# Fitting a nanobody to a greasy, acid-lined helical surface

How do you grip a surface that is part grease and part negative charge? Hydrophobic side chains gain from being buried, whereas carboxylates give up their water reluctantly unless offered a polar partner. That was the problem posed by a site on a Roadblock/LAMTOR2 domain-containing protein from an unclassified Amoebophrya.

The target sequence, possibly one domain of the protein: MTDIFTYMDKLVAETDGLRSIAVADRDGVAVLRAPQAANLQMSDLQSEQILTTIFSLTTDQTTKVKLLGNCRSICLMHDDATVLQGNFGPLVITLNAQRQCHIAELTEVLQDLKEVLSQAKEVIAREIDNW

The starting nanobody: QVQLVESGGGLVQAGGSLKVSCAASGRDISLHTLAWFRQAPGKEREFVSGILWEDLTLYADSVKGRFTISRDNTKNTVSLQMDSLKPEDTAVYYCAANKRGRYRIFRASKYDYWGQGTQVTVSS

In silico complex, binder last:
Amino acid sequence: MTDIFTYMDKLVAETDGLRSIAVADRDGVAVLRAPQAANLQMSDLQSEQILTTIFSLTTDQTTKVKLLGNCRSICLMHDDATVLQGNFGPLVITLNAQRQCHIAELTEVLQDLKEVLSQAKEVIAREIDNW
Amino acid sequence: QVQLVESGGGLVQAGGSLKVSCAASGRDISLHTLAWFRQAPGKEREFVSGILWEDLTLYADSVKGRFTISRDNTKNTVSLQMDSLKPEDTAVYYCAANKRGRYRIFRASKYDYWGQGTQVTVSS
């Protein structure tokens, strides 16, 4: 019955290489997270907040390149991870994946998740005023 | 093997209504991810509507407010009520299903099982 949370857990489980999804506010506080039952350490939570802040600052700066329009997403390619981030209204979606996970697959997951969240906004809107 | 059978297509005038249905039978099918796609001549199949779990109905932007998806568990069927039809809705409508556990609902390439399709034609 908790359809959006189960959907996100299954999306992680069924996407090879995807470790986690976080949907966070501007301050980096997660509104939704998958897997829900993860054994999160403080360093994991700090990383989520840092990544969300990086997205906000980076998109603010890159949007200043006026001929390119708004920056819609960022891909961060680290030694041990591939991170794909995008907007969802006032929220930031962060996909954390294994290094070798294909960007094209992560992009599809991001788009599919945005569409599901958009149509399930009643659950999210109770947490965020702009939905 | 999974078998999907669509019914209910036909010719209707713009502004009219039509209901298409999909009956699912076979083993190892989950009705949690049963969806409708459509394909107009010269175009790719596009997502129309689907049900994710029992509570979440999903619609393409082009049909929101006009189409309603519903399920009848006693008949193992999923139906699509199409109101305020437009000529742009003319297409072959396909029912699609995933294997148990799949949740990538919007992309035709993620579906393993398809019906034969039912033609919906909307005249002006």

Every structure and change in binding described here was computed, and none was measured. Numbering runs sequentially along each chain, without an antibody scheme.

The site lay mainly on two helical stretches of the target. One carried Tyr7, Lys10, Leu11 and Glu14. The other presented the acidic Glu105, Glu108, Asp112 and Glu115, alongside Val116 and Gln119. The nanobody met them chiefly through its CDR2 and CDR3 loops. Each trial altered the running best, initially the starting design, and was judged against it.

## 1. Gly101 to Met, Arg104 to Lys

We began in CDR3, where Gly101 only grazed the target's Glu14. Arg104 lay against the target's Leu11 and formed salt bridges with Glu105, Glu108 and Asp112.

The variant was predicted to bind far worse, and no reliable pose emerged. Lysine keeps the charge but lacks arginine's broad guanidinium group, which can engage several carboxylates at once. Replacing glycine may also have constrained the loop, so neither substitution could be blamed alone.

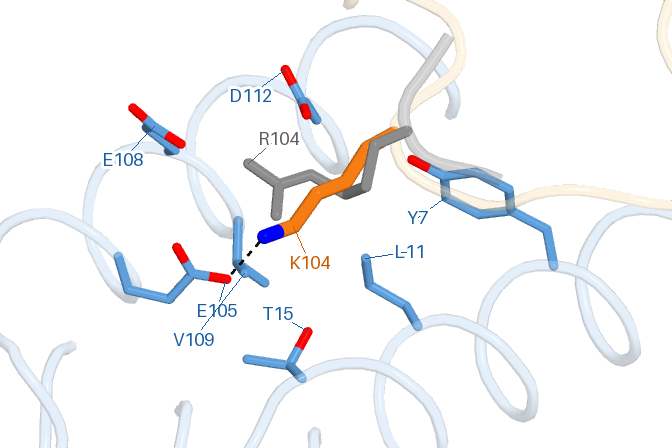
Arg104 to Lys near the target's Glu105, Glu108 and Asp112, with the old side chain gray, the new one orange and target residues blue. Throughout, dashed lines are the polar contacts of just the one model drawn; the discussion ignores those that don't recur across predictions.

## 2. Tyr103 to Asn, Phe106 to His, Arg107 to Tyr

In CDR3, Tyr103 rested on the target's Tyr7 and Lys10, with a backbone hydrogen bond to Glu14. Phe106 covered the target's Asp112, Glu115 and Val116, while Arg107 lay along Glu108 and paired with Asp112.

Together, these substitutions were expected to hurt badly. With no dependable pose to inspect, we could only suspect the combined loss of nonpolar surface and a positive charge.

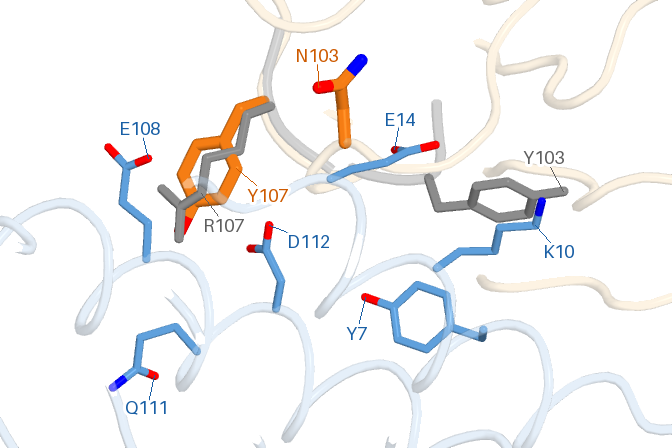
Tyr103 to Asn and Arg107 to Tyr, overlaid on the earlier design's pose, with the target's Tyr7, Lys10, Glu108 and Asp112.

## 3. Ile105 to Tyr

The nanobody's Ile105 sat amid the contacting residues of CDR3 but had no persistent contact with the target.

With tyrosine there, the design was predicted to bind much more weakly and could not be placed with confidence. The contacts did not explain this. Perhaps isoleucine helped to shape the loop in a way the larger ring could not.

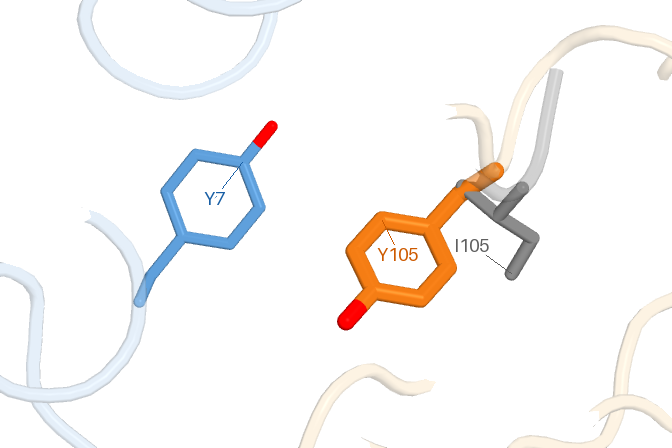
Ile105 to Tyr, shown with the target's Tyr7.

## 4. Tyr103 to Leu

This trial changed only Tyr103, the CDR3 residue lying on the target's Tyr7 and Lys10 and bonded through its backbone to Glu14.

Leucine was expected to hurt severely, and the modelled pose became uncertain. Hydrophobicity alone was evidently not enough. Leucine's particular shape may have fitted poorly, which need not mean that a ring was required.

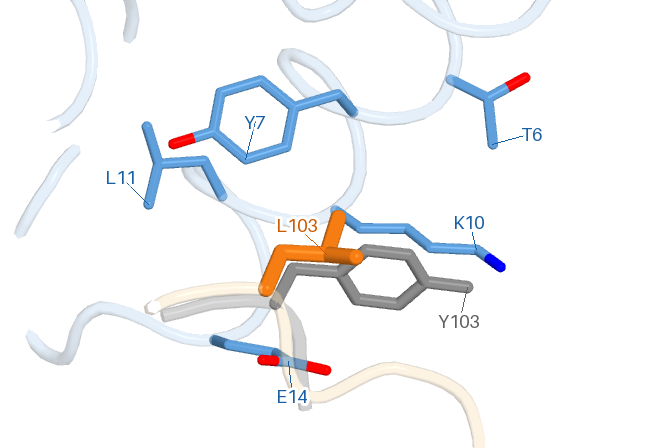
Tyr103 to Leu beside the target's Tyr7, Lys10, Leu11 and Glu14.

## 5. Arg107 to Leu

Arg107 of CDR3 ran alongside the target's Glu108 and made a salt bridge with Asp112.

The leucine variant was predicted to bind far worse, with no trustworthy arrangement of the two proteins. As a lone substitution, it pointed directly to this position. A short hydrocarbon probably left the nearby carboxylates without a partner.

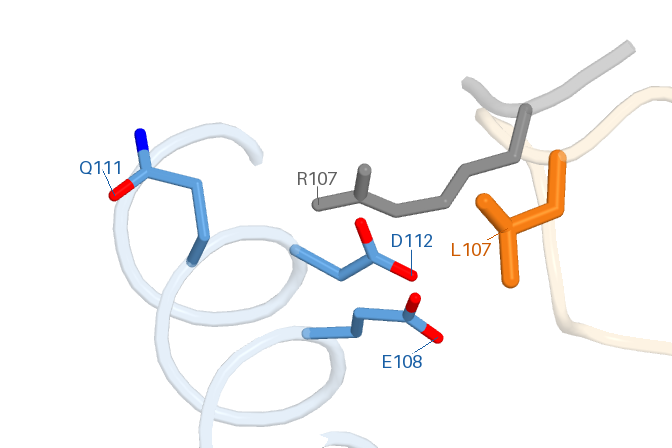
Arg107 to Leu near the target's Glu108, Gln111 and Asp112.

## 6. Leu56 to Ile, Arg104 to Lys, Phe106 to Trp

Leu56 of CDR2 touched the target's Ala120. In CDR3, Arg104 bridged to the target's Glu105, Glu108 and Asp112, and Phe106 lay over Asp112, Glu115 and Val116.

Although each substitution stayed within its chemical family, the set was predicted to bind much more weakly. No convincing pose remained. Lysine's different geometry or tryptophan's bulk might have been responsible, but the trial did not separate the changes.

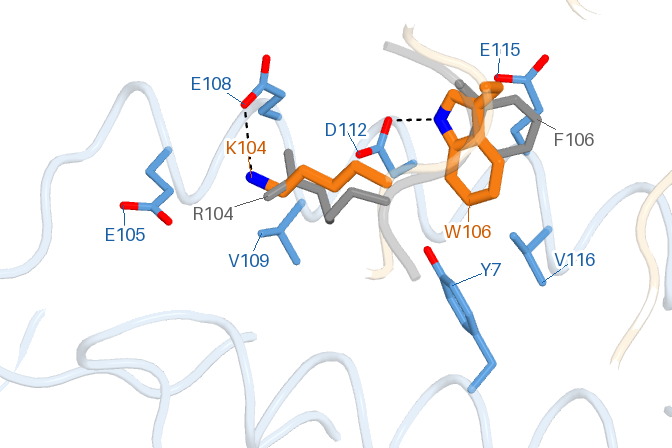
Arg104 to Lys and Phe106 to Trp with the target's Glu105, Glu108, Asp112, Glu115 and Val116.

## 7. Leu56 to Phe, Phe106 to Val, Arg107 to Lys

Here the nanobody's Leu56, against the target's Ala120, grew larger, while Phe106, over Asp112, Glu115 and Val116, shrank. Arg107, partner to the target's Asp112, kept its charge.

The prediction was for far worse binding, without a settled pose. Crowding at position 56, lost packing at 106 and altered salt-bridge geometry at 107 were all plausible causes.

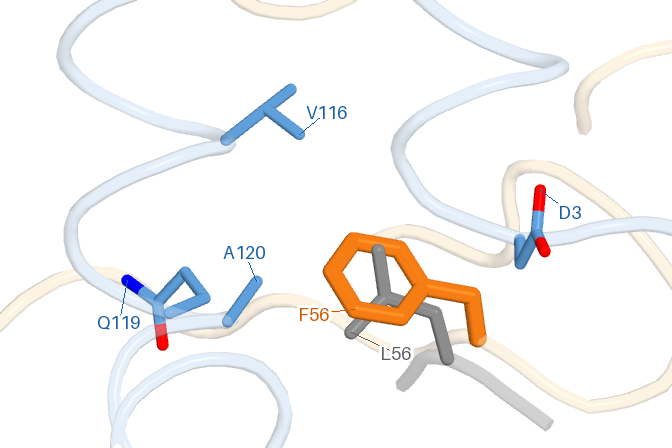
Leu56 to Phe near the target's Val116, Gln119 and Ala120.

## 8. Gly101 to Asp, Arg102 to His

Both of these CDR3 residues lay near the target's Glu14. Gly101 brushed it, and Arg102 made a backbone hydrogen bond to it.

This pair was predicted to bind better, and the variant became the running best. Neither new residue held a lasting contact with the target, so their contacts offered no explanation. The loop had even become less positive, which suggested that the placement of charge mattered more than its total.

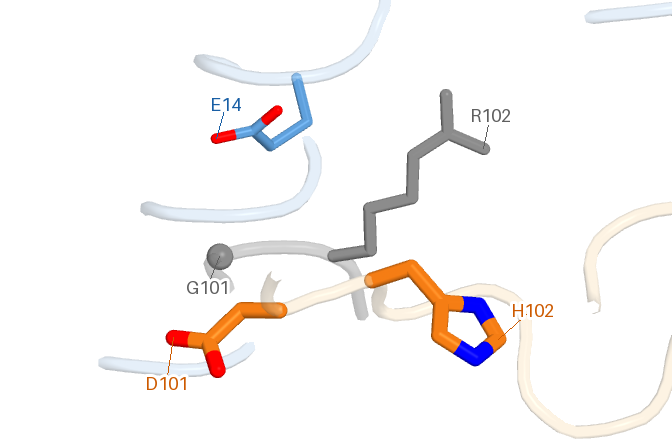
Gly101 to Asp and Arg102 to His beside the target's Glu14.

## 9. Leu52 to Gln

In the running best, now carrying Asp101 and His102, Leu52 of CDR2 nestled against the target's Tyr7 and Val116.

Glutamine was expected to hurt greatly, and it left the complex without a credible pose. Leucine had touched nonpolar groups from both helical stretches. An amide there would probably have shed water without gaining compensating hydrogen bonds.

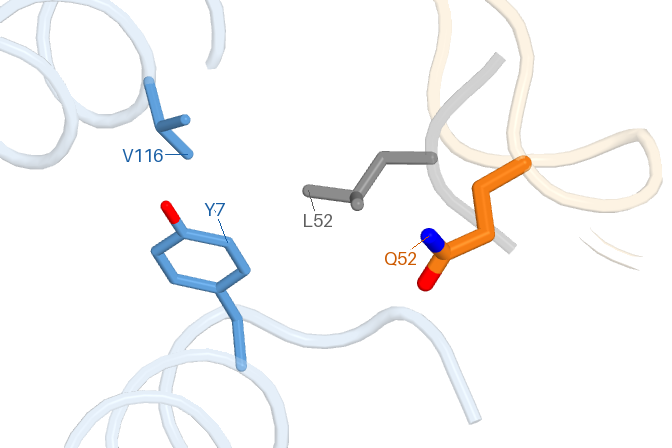
Leu52 to Gln with the target's Tyr7 and Val116.

## 10. Tyr59 to Phe, Arg104 to Gln

Tyr59 of CDR2 used its backbone to hydrogen-bond to the target's Gln119. Arg104 of CDR3 still paired with the target's Glu105, Glu108 and Asp112.

The variant was predicted to bind more weakly and was set aside. Phe59 preserved the backbone bond, but Gln104 merely skimmed the target's Val109 and Asp112. The salt bridges were gone, as was the contact between the nanobody's Leu52 and the target's Val116. Losing arginine's charge seemed the likelier cause, though it was not tested alone.

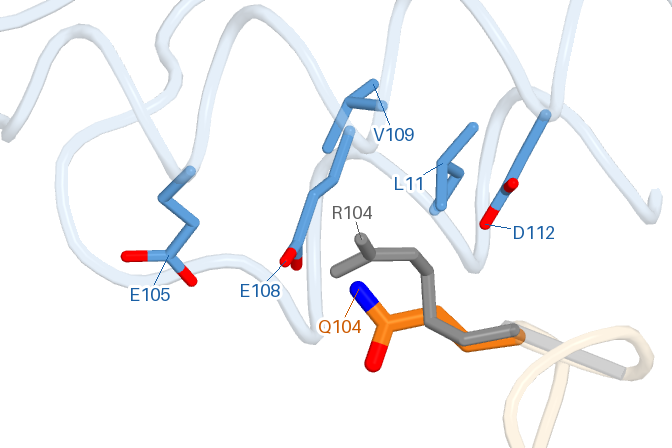
Arg104 to Gln among the target's Glu105, Glu108, Val109 and Asp112.

## 11. Leu56 to Ile, Leu58 to Val, Tyr59 to Glu

These substitutions all fell in CDR2. Leu56 met the target's Ala120, Leu58 leaned on Gln119, and the backbone of Tyr59 bonded to that same glutamine.

The combination was predicted to bind far worse, and its position on the target was unresolved. Valine may have been too short to keep the packing, or glutamate may have been unwelcome near an acidic surface.

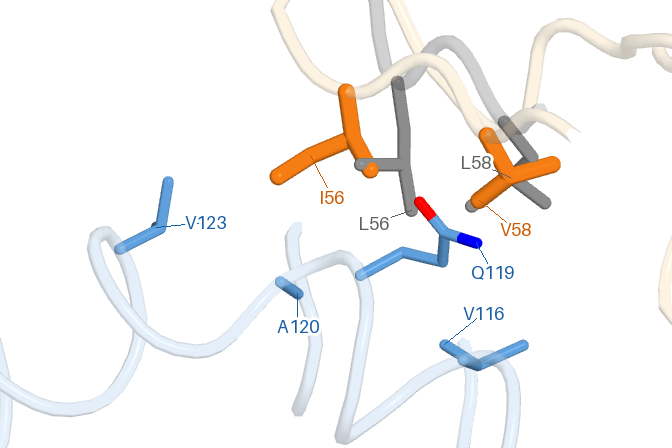
Leu56 to Ile and Leu58 to Val near the target's Val116, Gln119 and Ala120.

## 12. Leu56 to Ile, Arg100 to Phe, Tyr103 to Val

Leu56 of CDR2 still touched the target's Ala120. In CDR3, Arg100 had no regular partner on the target, and Tyr103 rested against the target's Tyr7, Lys10 and Glu14.

These substitutions were expected to help, and all were carried forward in the running best. Ile56 kept the Ala120 contact, while Phe100 found no consistent one. Val103 packed against Tyr7, Lys10 and now Leu11, and its backbone hydrogen-bonded to Glu14.

Valine is compact and branches close to the backbone, so it may have fitted where leucine had not. However, leucine had been tried in a different background, and no single substitution could take the credit here.

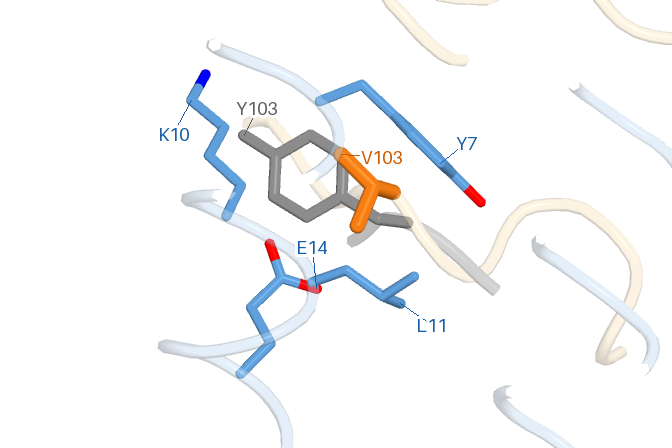
Tyr103 to Val beside the target's Tyr7, Lys10, Leu11 and Glu14.

## 13. Glu54 to Asn, Tyr59 to His, Phe106 to Trp

In CDR2, Glu54 made no sustained contact, and Tyr59 had its backbone bond to the target's Gln119. Phe106 of CDR3 covered the target's Asp112, Glu115 and Val116.

Much weaker binding was predicted, and no pose could be trusted. Trp106 had also appeared in trial 6, making its bulk a suspect, but both times it came with other substitutions.

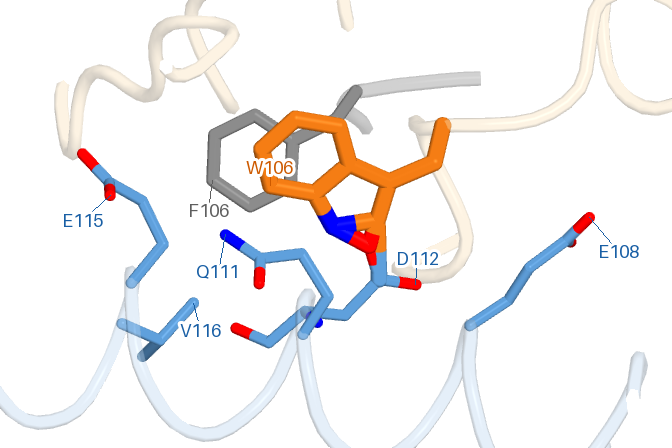
Phe106 to Trp near the target's Asp112, Glu115 and Val116.

## 14. Ile105 to Tyr

The substitution from trial 3 returned in a CDR3 since changed at positions 100 through 103. The nanobody's Ile105 still had no stable contact with the target.

Once more, tyrosine was expected to hurt badly and gave no dependable pose. Seeing this in two backgrounds strengthened the inference that isoleucine served the loop's own structure.

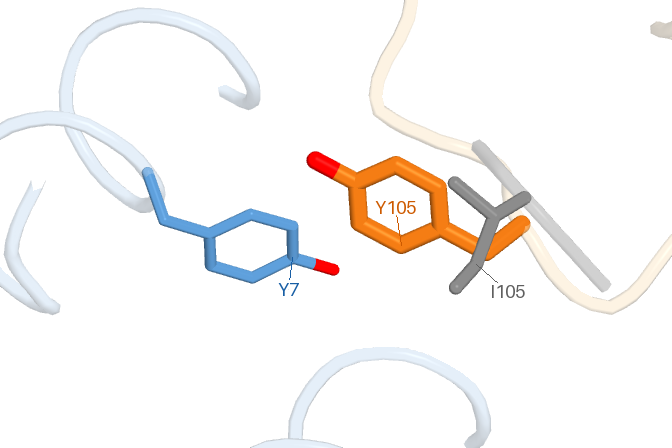
Ile105 to Tyr in the revised CDR3, with the target's Tyr7.

## 15. Ile56 to Lys, Val103 to Asn

Ile56 of CDR2 lay on the target's Ala120. Val103 of CDR3 sat against the target's Tyr7, Lys10 and Leu11, its backbone bonded to Glu14.

The design was predicted to bind far worse and had no well-defined placement. Both substitutions put polar groups where hydrocarbon had packed, a likely cost at either position.

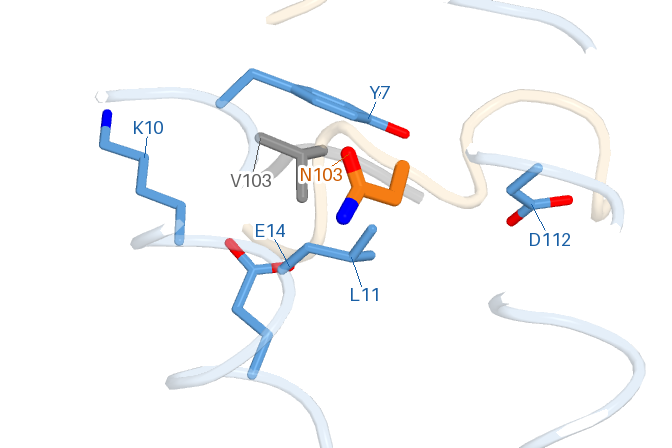
Val103 to Asn, overlaid on the earlier design's pose, with the target's Tyr7, Lys10, Leu11 and Glu14.

## 16. Phe106 to Arg

Phe106 of CDR3 held its ring against the target's Val116 and the acidic Asp112 and Glu115.

With arginine, the nanobody was predicted to bind more tightly, and this became the running best. Arg106 packed along the target's Glu108 and Asp112 and formed a salt bridge with Asp112. A long, positive side chain probably suited these carboxylates better than a neutral one.

The pose also shifted. The nanobody's Trp53 gained contacts with the target's Met1 and Val116, and Ile56 moved from Ala120 to Val116. Leu52 left the target's Val116, and Leu58 left Gln119. The predicted gain may therefore have owed something to repacking as well.

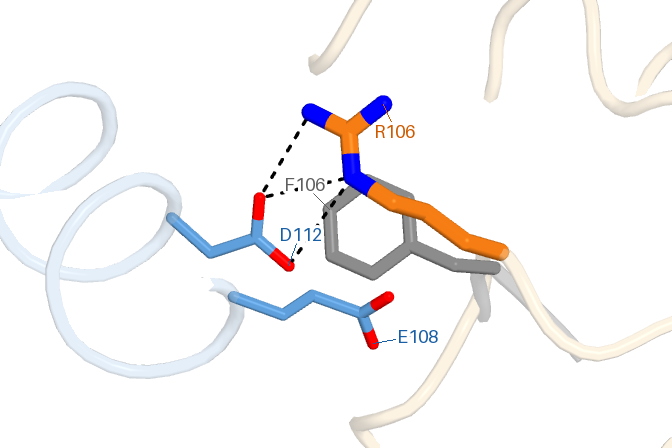
Phe106 to Arg near the target's Glu108 and Asp112, with the old binder overlaid on the new pose.

## What the target wanted

The best design overall came from trial 16 and carried Ile56, Phe100, Asp101, His102, Val103 and Arg106. It was predicted to bind far better than the starting nanobody, although its modelled interface was only moderately certain.

The final sequence: QVQLVESGGGLVQAGGSLKVSCAASGRDISLHTLAWFRQAPGKEREFVSGILWEDITLYADSVKGRFTISRDNTKNTVSLQMDSLKPEDTAVYYCAANKFDHVRIRRASKYDYWGQGTQVTVSS

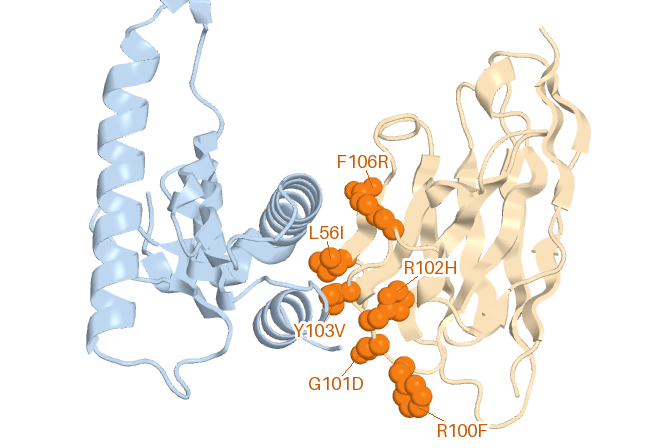
The whole final complex, with the target pale blue, the binder pale orange and side chains that differ from the start as orange spheres.

The predictions favored arginines facing the target's acidic helix. The nanobody's Arg104 and Arg107 ended up paired with Glu105 and Glu108, and Arg106 with Asp112. From the framework, Lys64 added a salt bridge to the target's Glu115.

Beside these charges, the predictions favored well-fitted nonpolar side chains. The nanobody's Leu52 and Trp53 covered the target's Met1 and Tyr7, while Trp53 and Ile56 met Val116. A compact Val103 sat against the target's Tyr7, Lys10 and Leu11. Backbone hydrogen bonds tied the nanobody's Val103 and Arg104 to Glu14, and its Thr57 to Gln119.

The clearest things to avoid, each tested alone, were glutamine at nanobody position 52, leucine at 103 or 107, and tyrosine at 105. Lysine at 104 or 107, tryptophan at 106 and asparagine at 103 were disfavored only in combinations. Above all, the predictions favored positive charge placed directly against the carboxylates, with snug nonpolar packing next to it.